Scientist: How does a small helical protein grip a surface where acids, bases and histidines crowd around a little exposed leucine? That is the problem at this site on an HD domain-containing protein from Eubacteriales, and the binder is a 71-residue minibinder.

The target sequence is MERINKIINSQEYIDWLSKINQSEKNRIFCGHSFSHLLDVARIMYLETLTKGYDYSQELVYSAALLHDIGRSIEYSAGADHAREGAVIAKKLLEDAGFSRHEVDEITLAIANHNAKDTSHTLSQLLQFADKKSRNCFLCSAQAQCNWKQQDKNMEVTL

The starting binder is WEEILRRLDKAIDSASDALEAAEQVRAEEGDSPEINEIIRRLENILMDLFDAFNLARRLRRAARRASGLSQ

Folding the sequences together gives this model.
């Protein structure tokens, strides 16, 4: 996982993460810390192995660790974080030496991780893992959360 | 399986090129419902091609393991 580690240790990635954390200082709903991103990566790869999908660990972790980076722009400019995140991620992935196919599939998954009714396997994995990473049973804002009750994570399953 | 994977690889390259070209048209001429629909369709095509490629690669791996087990 040399390439994704090059990205997460870069000043550019650290700066984006810092902007997100500062913008979320007073947030009462689910946050977007690095700990969340890493949880998504682990769940996503566990599901990949369980289902027998042919994705490398680095590809899966790259999609997960980059998927919310666009929130830094959404908070400051009101842009769609999935689409803006895909643009930022493309540059980071290219600079780290990901192939064109890897870049295109990862960035499509990021761009569509909030999309309704995607059939794309990597996008579905990311959406599933993103939702499963949340500890709704501990959330102080659970009653105010707009998730349907059936979608909230009230048990440990992954 | 090799021929399927080789052809899907080329199809992915072509679809990516088409998507880039469509995005360039949008950047130069501005948004329209028509160019946005073309881009959306190309994105869906590319995602389906990735899924087909990844499935074929998995099935090739399964076929290679079955051949090795015949020893």
């Amino acid at each position: 996982m040399e390439r994704i580690n090059k990205i997460i240790n870069s000043q550019e990635y650290i700066d984006w993460l810092s902007k997100i954390n500062q913008s979320e200082k007073n947030r009462i709903f689910c946050g977007h810390s690095f700990s969340h991103l890493l949880d998504v990566a682990r769940i996503m790869y566990l599901e990949t192995l369980t289902k027998g999908y042919d994705y490398s660990q680095e590809l899966v972790y790259s999609a997960a660790l980059l998927h919310d980076i666009g929130r830094s722009i959404e908070y400051s400019a009101g842009a769609d974080h999935a689409r803006e995140g895909a643009v930022i991620a493309k540059k980071l992935l290219e600079d780290a030496g990901f192939s064109r196919h890897e870049v295109d599939e990862i960035t499509l998954a990021i761009a569509n991780h909030n999309a309704k009714d995607t059939s794309h396997t990597l996008s579905q994995l990311l959406q599933f893992a993103d939702k499963k990473s949340r500890n709704c049973f501990l959330c102080s804002a659970q009653a105010q959360c707009n998730w349907k009750q059936q979608d909230k994570n009230m048990e440990v399953t992954l | 399986w090799e021929e399927i994977l080789r052809r899907l690889d080329k199809a992915i390259d072509s679809a990516s090129d088409a998507l880039e070209a469509a995005e360039q048209v949008r950047a130069e001429e501005g948004d329209s419902p028509e160019i946005n629909e073309i881009i959306r369709r190309l994105e869906n095509i590319l995602m389906d091609l990735f899924d087909a490629f990844n499935l074929a690669r998995r099935l090739r791996r399964a076929a290679r393991r079955a051949s090795g087990l015949s020893q």

Colleague: Every structure and every effect on binding here is a computational prediction, not a measurement. The binder's first helix faces target R100, H101 and D104. Its second runs from target R83 past L108 and H120 to the loop carrying D54.

Scientist: Take D9H/N54R/S70P. Binder D9 hydrogen-bonds to and packs on target H101, binder N54 hydrogen-bonds to target E105, and S70, in a loop, has no steady contact. How does the variant compare with the start?

Colleague: It is predicted to bind better and becomes the running best. H9 keeps only the packing. Binder R54 forms salt bridges with target D54 and E105, hydrogen-bonds to the D54 backbone and packs on D54 and Y55. A long cation plausibly suits that acidic pair, though the round doesn't isolate it.

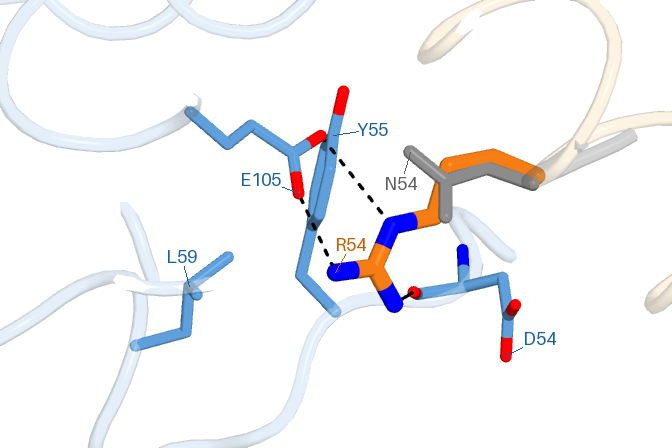
N54R beside target D54, Y55, L59 and E105, with the old side chain gray, the new one orange and target residues blue. Here and below, any dashes link polar atoms that lie close in one sampled model; a bond that most other predictions lack is treated as absent in the text.

Scientist: Next is H9D/F50Q. Binder H9 rests on target H101, and F50 on target H101, D104, E105 and L108. Is this deleterious?

Colleague: No, it is predicted to be advantageous, and both replacements carry forward. D9 regains its hydrogen bond, Q50 packs on target E105 and hydrogen-bonds to H120, and binder L46 now reaches target D104. An amide may suit these polar surroundings better than an aromatic ring, but the credit is shared.

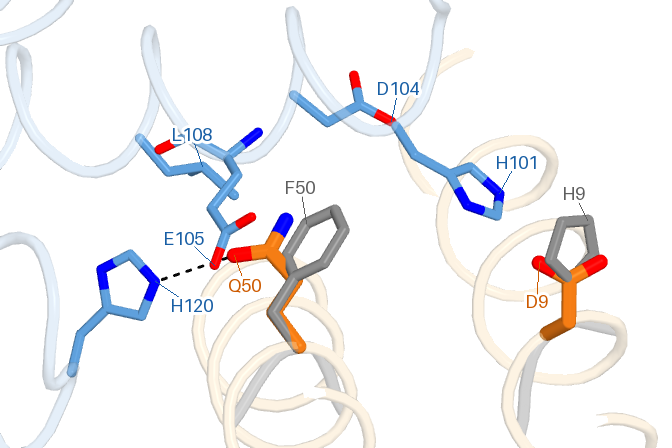
F50Q and H9D with target H101, D104, E105, L108 and H120.

Scientist: S32T/I38V changes a binder loop residue and a second-helix residue, neither in steady contact. The effect?

Colleague: Neutral, by prediction. The new side chains don't engage the target either, and the running best stands.

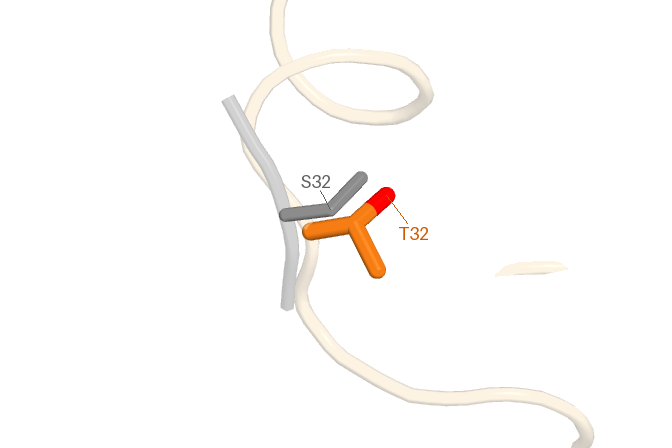
S32T, with no target residue near enough to draw.

Scientist: Consider M47S/D51G/R61S. Binder M47 packs on target L108, N112 and H120, D51 packs on H120 and T121 and hydrogen-bonds to T121, and R61 pairs with target D54. Tighter, looser or the same?

Colleague: Far looser in the prediction, so it is dropped. No reliable bound arrangement emerges. Shortening all three probably sacrifices too much packing and polar contact.

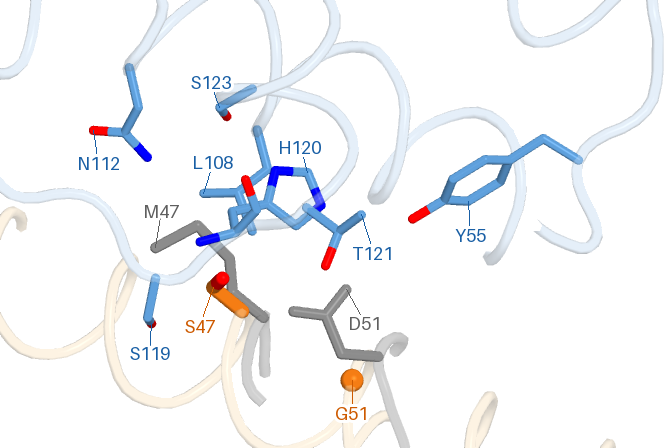
D51G and M47S with target Y55, L108, N112, S119, H120, T121 and S123.

Scientist: In D17N/E43R/R57H, binder D17, E43 and R57 start with salt bridges to target R100, R83 and D54 respectively. E43 also packs on L108, and R57 on D54. Briefly, what happens to binding?

Colleague: It is predicted to be badly impaired, and nothing is kept. N17 and H57 hydrogen-bond to the old partners and the packing survives, but those salt bridges vanish. R43 also puts a positive charge near target R83, which may repel it.

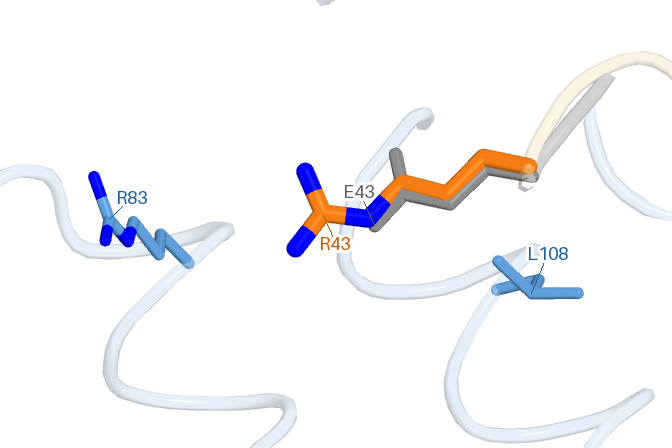
E43R with target R83 and L108.

Scientist: What about D17L/E20F/R54E? Binder D17 and E20 pair with target R100, and binder R54 bridges target D54 and E105. Does it favour binding or disfavour it?

Colleague: The prediction strongly disfavours it, with no trustworthy pose, so it is set aside. Presumably target R100 misses its acidic partners, while a glutamate at binder 54 would face like charges.

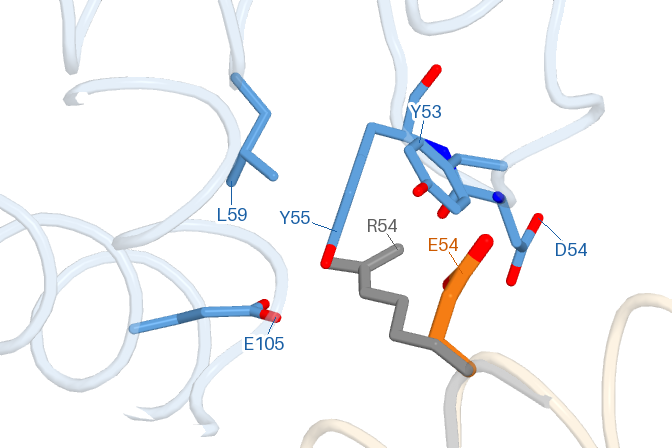
R54E laid onto the earlier design's pose, with target Y53, D54, Y55, L59 and E105.

Scientist: Now E43I/M47N. Both binder residues lie against target L108, with E43 also pairing with R83 and M47 touching N112 and H120. How does it compare with the running best?

Colleague: It is predicted to bind far worse and is discarded. The complex is too uncertain to read, but isoleucine cannot form a salt bridge, and asparagine is probably a poor cover for leucine.

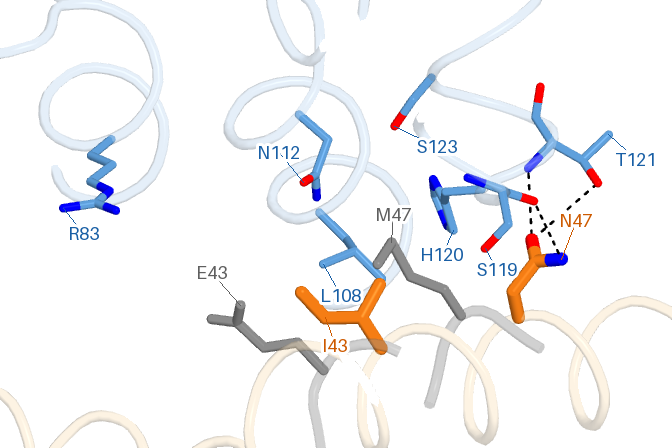
M47N and E43I with target R83, L108, N112, S119, H120, T121 and S123.

Scientist: Take L46Y/R54K/R57Y. Binder L46 packs on target D104 and L108, R54 pairs with target D54 and E105, and R57 with target D54. Is that deleterious?

Colleague: Yes, severely in the prediction, so it isn't adopted. No dependable pose appears. Tyrosine might crowd binder position 46 and removes the charge at 57, so we can't tell whether lysine alone would serve at 54.

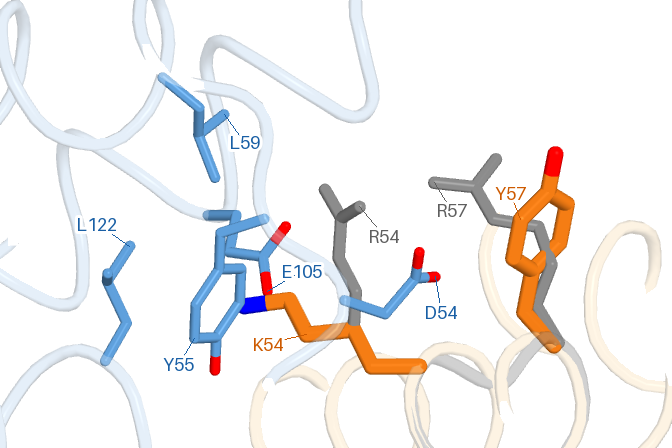
R54K and R57Y laid onto the earlier design's pose, with target D54, Y55, L59, E105 and L122.

Scientist: D9Q/D17Y/R57N replaces the binder's hydrogen bond partner at 9 for target H101, and its salt bridge partners at 17 and 57 for target R100 and D54. The effect?

Colleague: Negative, and by a large predicted margin. The binder finds no convincing placement, perhaps because charge pairs go from both helices. The running best holds.

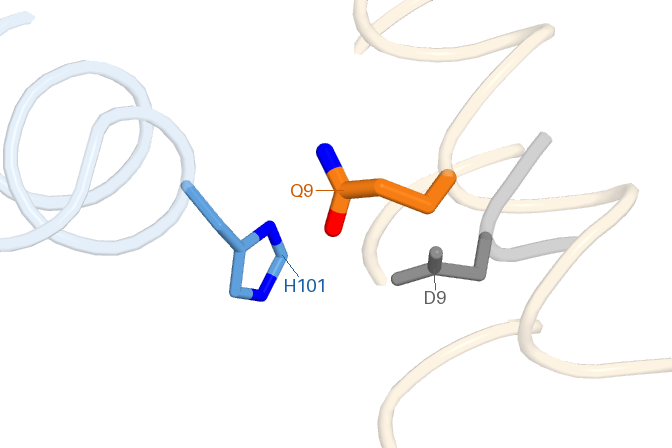
D9Q with target H101.

Scientist: Then D9E/I12V/S16T. Binder D9 hydrogen-bonds to target H101, I12 packs on it, and S16 hydrogen-bonds to target R100 and D104. Your verdict?

Colleague: Looser, as modelled, so it isn't kept. V12 still touches H101, but E9 loses steady contact and T16 merely packs on R100. These hydrogen bonds may depend on side-chain length and shape as well as the functional group.

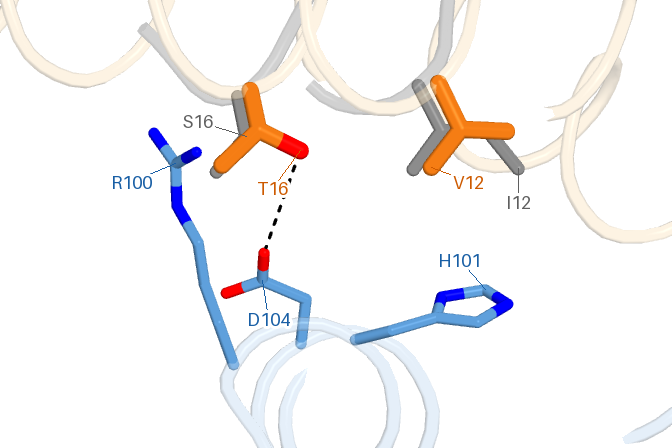
S16T and I12V with target R100, H101 and D104.

Scientist: In D13F/R54N, binder D13 starts hydrogen-bonded to target H101, and binder R54 spans target D54, Y55 and E105. Briefly, the effect on binding?

Colleague: It is expected to impair it greatly, and is left behind. F13 packs on target R100 and H101, while binder N54 only hydrogen-bonds to E105. Binder R57 and R58 gain bonds to the target backbone, which apparently don't make up for the lost polar contacts.

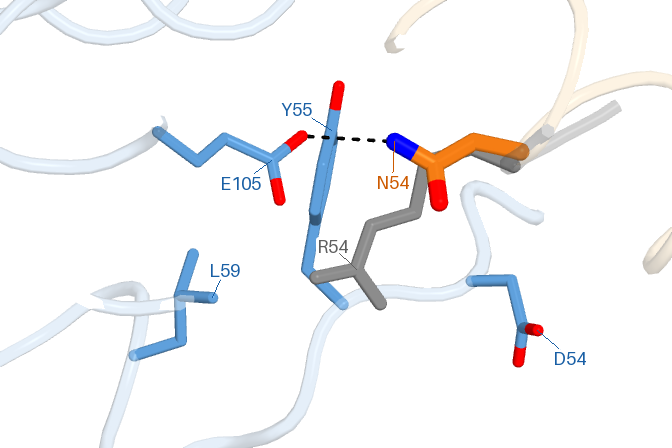
R54N with target D54, Y55, L59 and E105.

Scientist: Consider I12L/D51N/S67A. Binder I12 packs on target H101, D51 engages target H120 and T121, and S67 has no steady contact. Favoured or disfavoured?

Colleague: Favoured, the prediction says, and this becomes the running best. L12 still packs on H101. N51 holds H120 and T121 and adds a hydrogen bond to the target S119 backbone, while binder D13 gains a salt bridge with target R100. An amide can donate to a backbone carbonyl where a carboxylate cannot, which may help, though the replacements aren't separated.

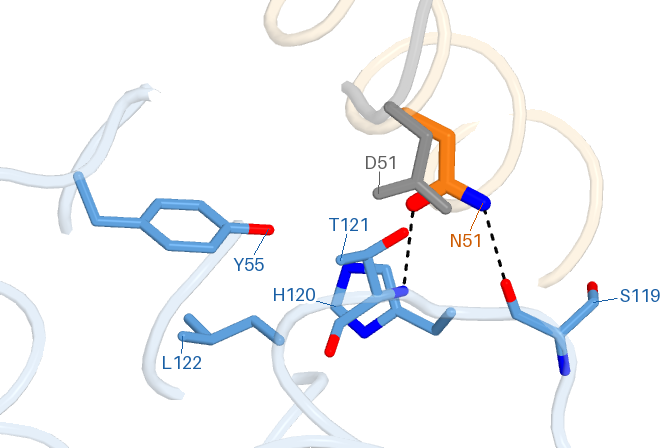
D51N with target Y55, S119, H120, T121 and L122.

Scientist: V25T/E37D/L55I alters binder helix positions with no steady target contact. How does it compare with the running best?

Colleague: It is predicted to bind comparably, so nothing changes. The new residues stay off the target, and binder R58 loses its bond to the target G52 backbone at no evident cost.

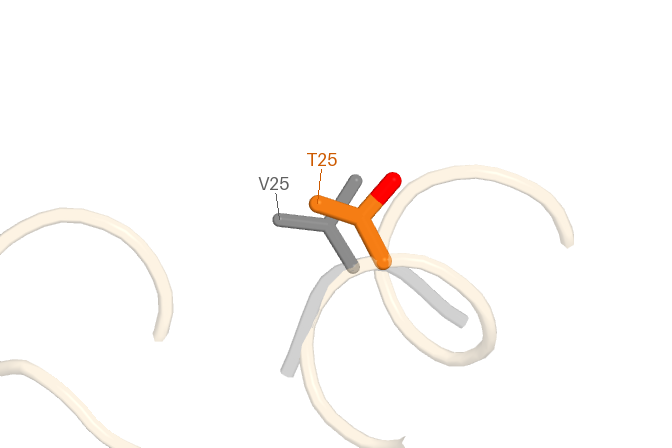
V25T, with no target residue within drawing range.

Scientist: K10E/V25T changes two residues on the binder's first helix, neither holding the target. Is it deleterious?

Colleague: No, it is computed to be neutral, and the running best stays. Neither gains a contact, which may be why even a charge reversal is tolerated. Binder N51 does stop packing on target H120.

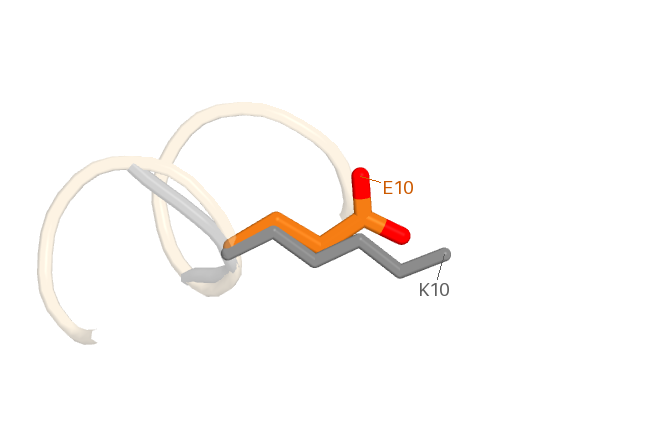
K10E, with no target residue close enough to show.

Scientist: Now M47L/N51T/R61L. Binder M47 covers target L108, N112 and H120, N51 hydrogen-bonds to S119 and T121, and R61 pairs with target D54. The effect?

Colleague: Negative, heavily so by prediction, and it is dropped. L47 keeps L108 and H120 but misses N112, while T51 and L61 disengage. Binder R54, R57 and R58 lose contacts too. A new salt bridge from binder E20 to target K90 seemingly can't offset the second helix's losses.

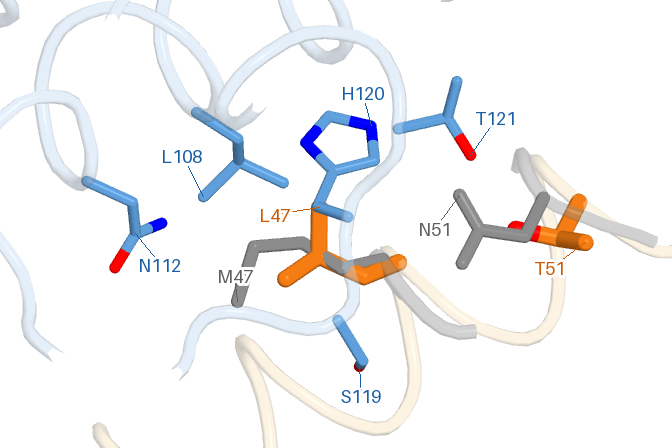
M47L and N51T with target L108, N112, S119, H120 and T121.

Scientist: Take L46A/R54W/R57M. Binder L46 sits on target D104 and L108, both arginines pair with target D54, and R54 also pairs with E105. Tighter, looser or the same?

Colleague: Much looser in the model, so it isn't retained. W54 packs on target D54, Y55 and E105 and hydrogen-bonds to E105, but A46 only grazes L108 and M57 hardly reaches target D54. Bulk seems not to replace charge here, though the lost leucine packing could also matter.

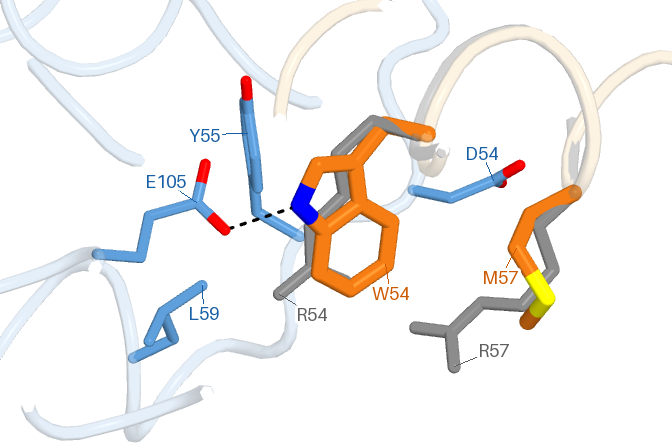
R54W and R57M with target D54, Y55, L59 and E105.

Scientist: D31E/E37D swaps acids in the binder's loop and second helix, neither in steady contact. Briefly, what does it do to binding?

Colleague: No effect is predicted, and the running best remains. Both keep their charge and stay off the target.

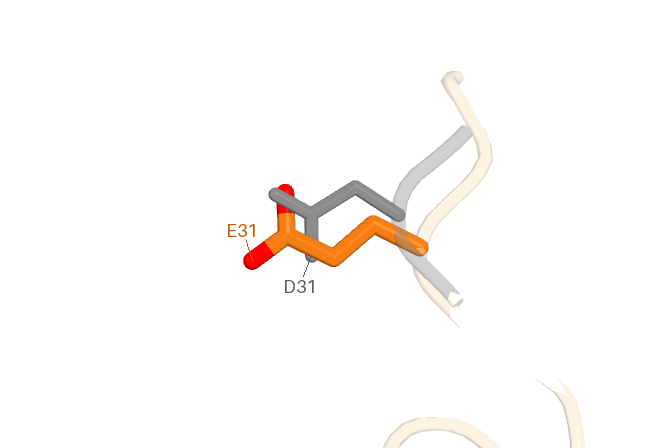
D31E, with no target residue near enough to draw.

Scientist: And D31E/I38V/L59K? None of these binder residues has a lasting target contact. Does it favour binding or disfavour it?

Colleague: Neither, it seems from the prediction, so it isn't carried forward. The new side chains make no steady contact, which probably explains it.

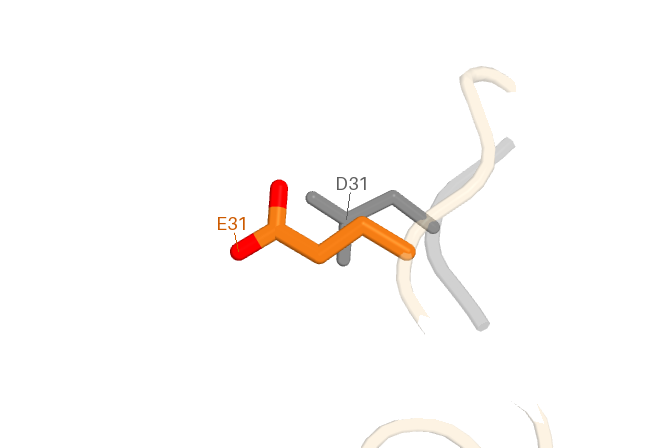
D31E, with no target residue within drawing range.

Scientist: Which design comes out best overall?

Colleague: The one carrying I12L/F50Q/D51N/N54R/S67A/S70P. It is predicted to bind far better than the start, with a confidently modelled interface.

Its sequence is WEEILRRLDKALDSASDALEAAEQVRAEEGDSPEINEIIRRLENILMDLQNAFRLARRLRRAARRAAGLPQ

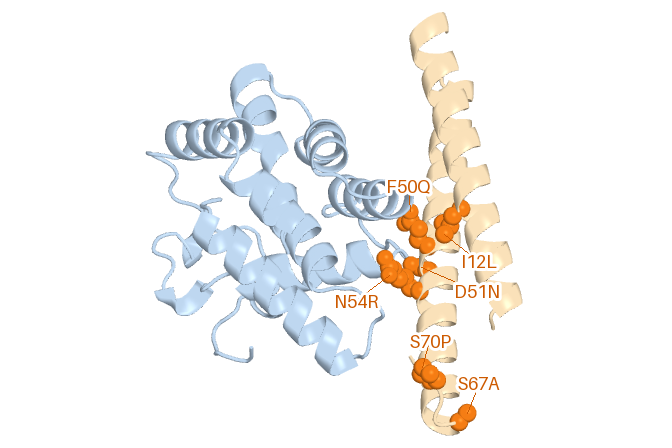
The final complex, with the target pale blue, the binder pale orange and side chains that differ from the start as orange spheres.

Scientist: So what does this target want from a binder?

Colleague: The predictions favour matched charges around a small hydrophobic centre, though grouped replacements leave each position's share uncertain. On the binder's first helix, that means acids at 13, 17 and 20 for target R100, aspartate at 9 and leucine at 12 against H101, and serine at 16 bonding to R100 and D104.

On the second helix, they favour binder E43 opposite target R83, with L46 and M47 covering target L108. Amides at binder 50 and 51 suit the target loop from S119 to T121. Arginines at binder 54, 57 and 61 meet target D54, with the one at 54 also reaching E105.

They disfavour designs that neutralise or reverse those charge pairs, shrink the residues over target L108, or trade fitted hydrogen bonds for bulk. Replacements confined to positions off the interface make little predicted difference.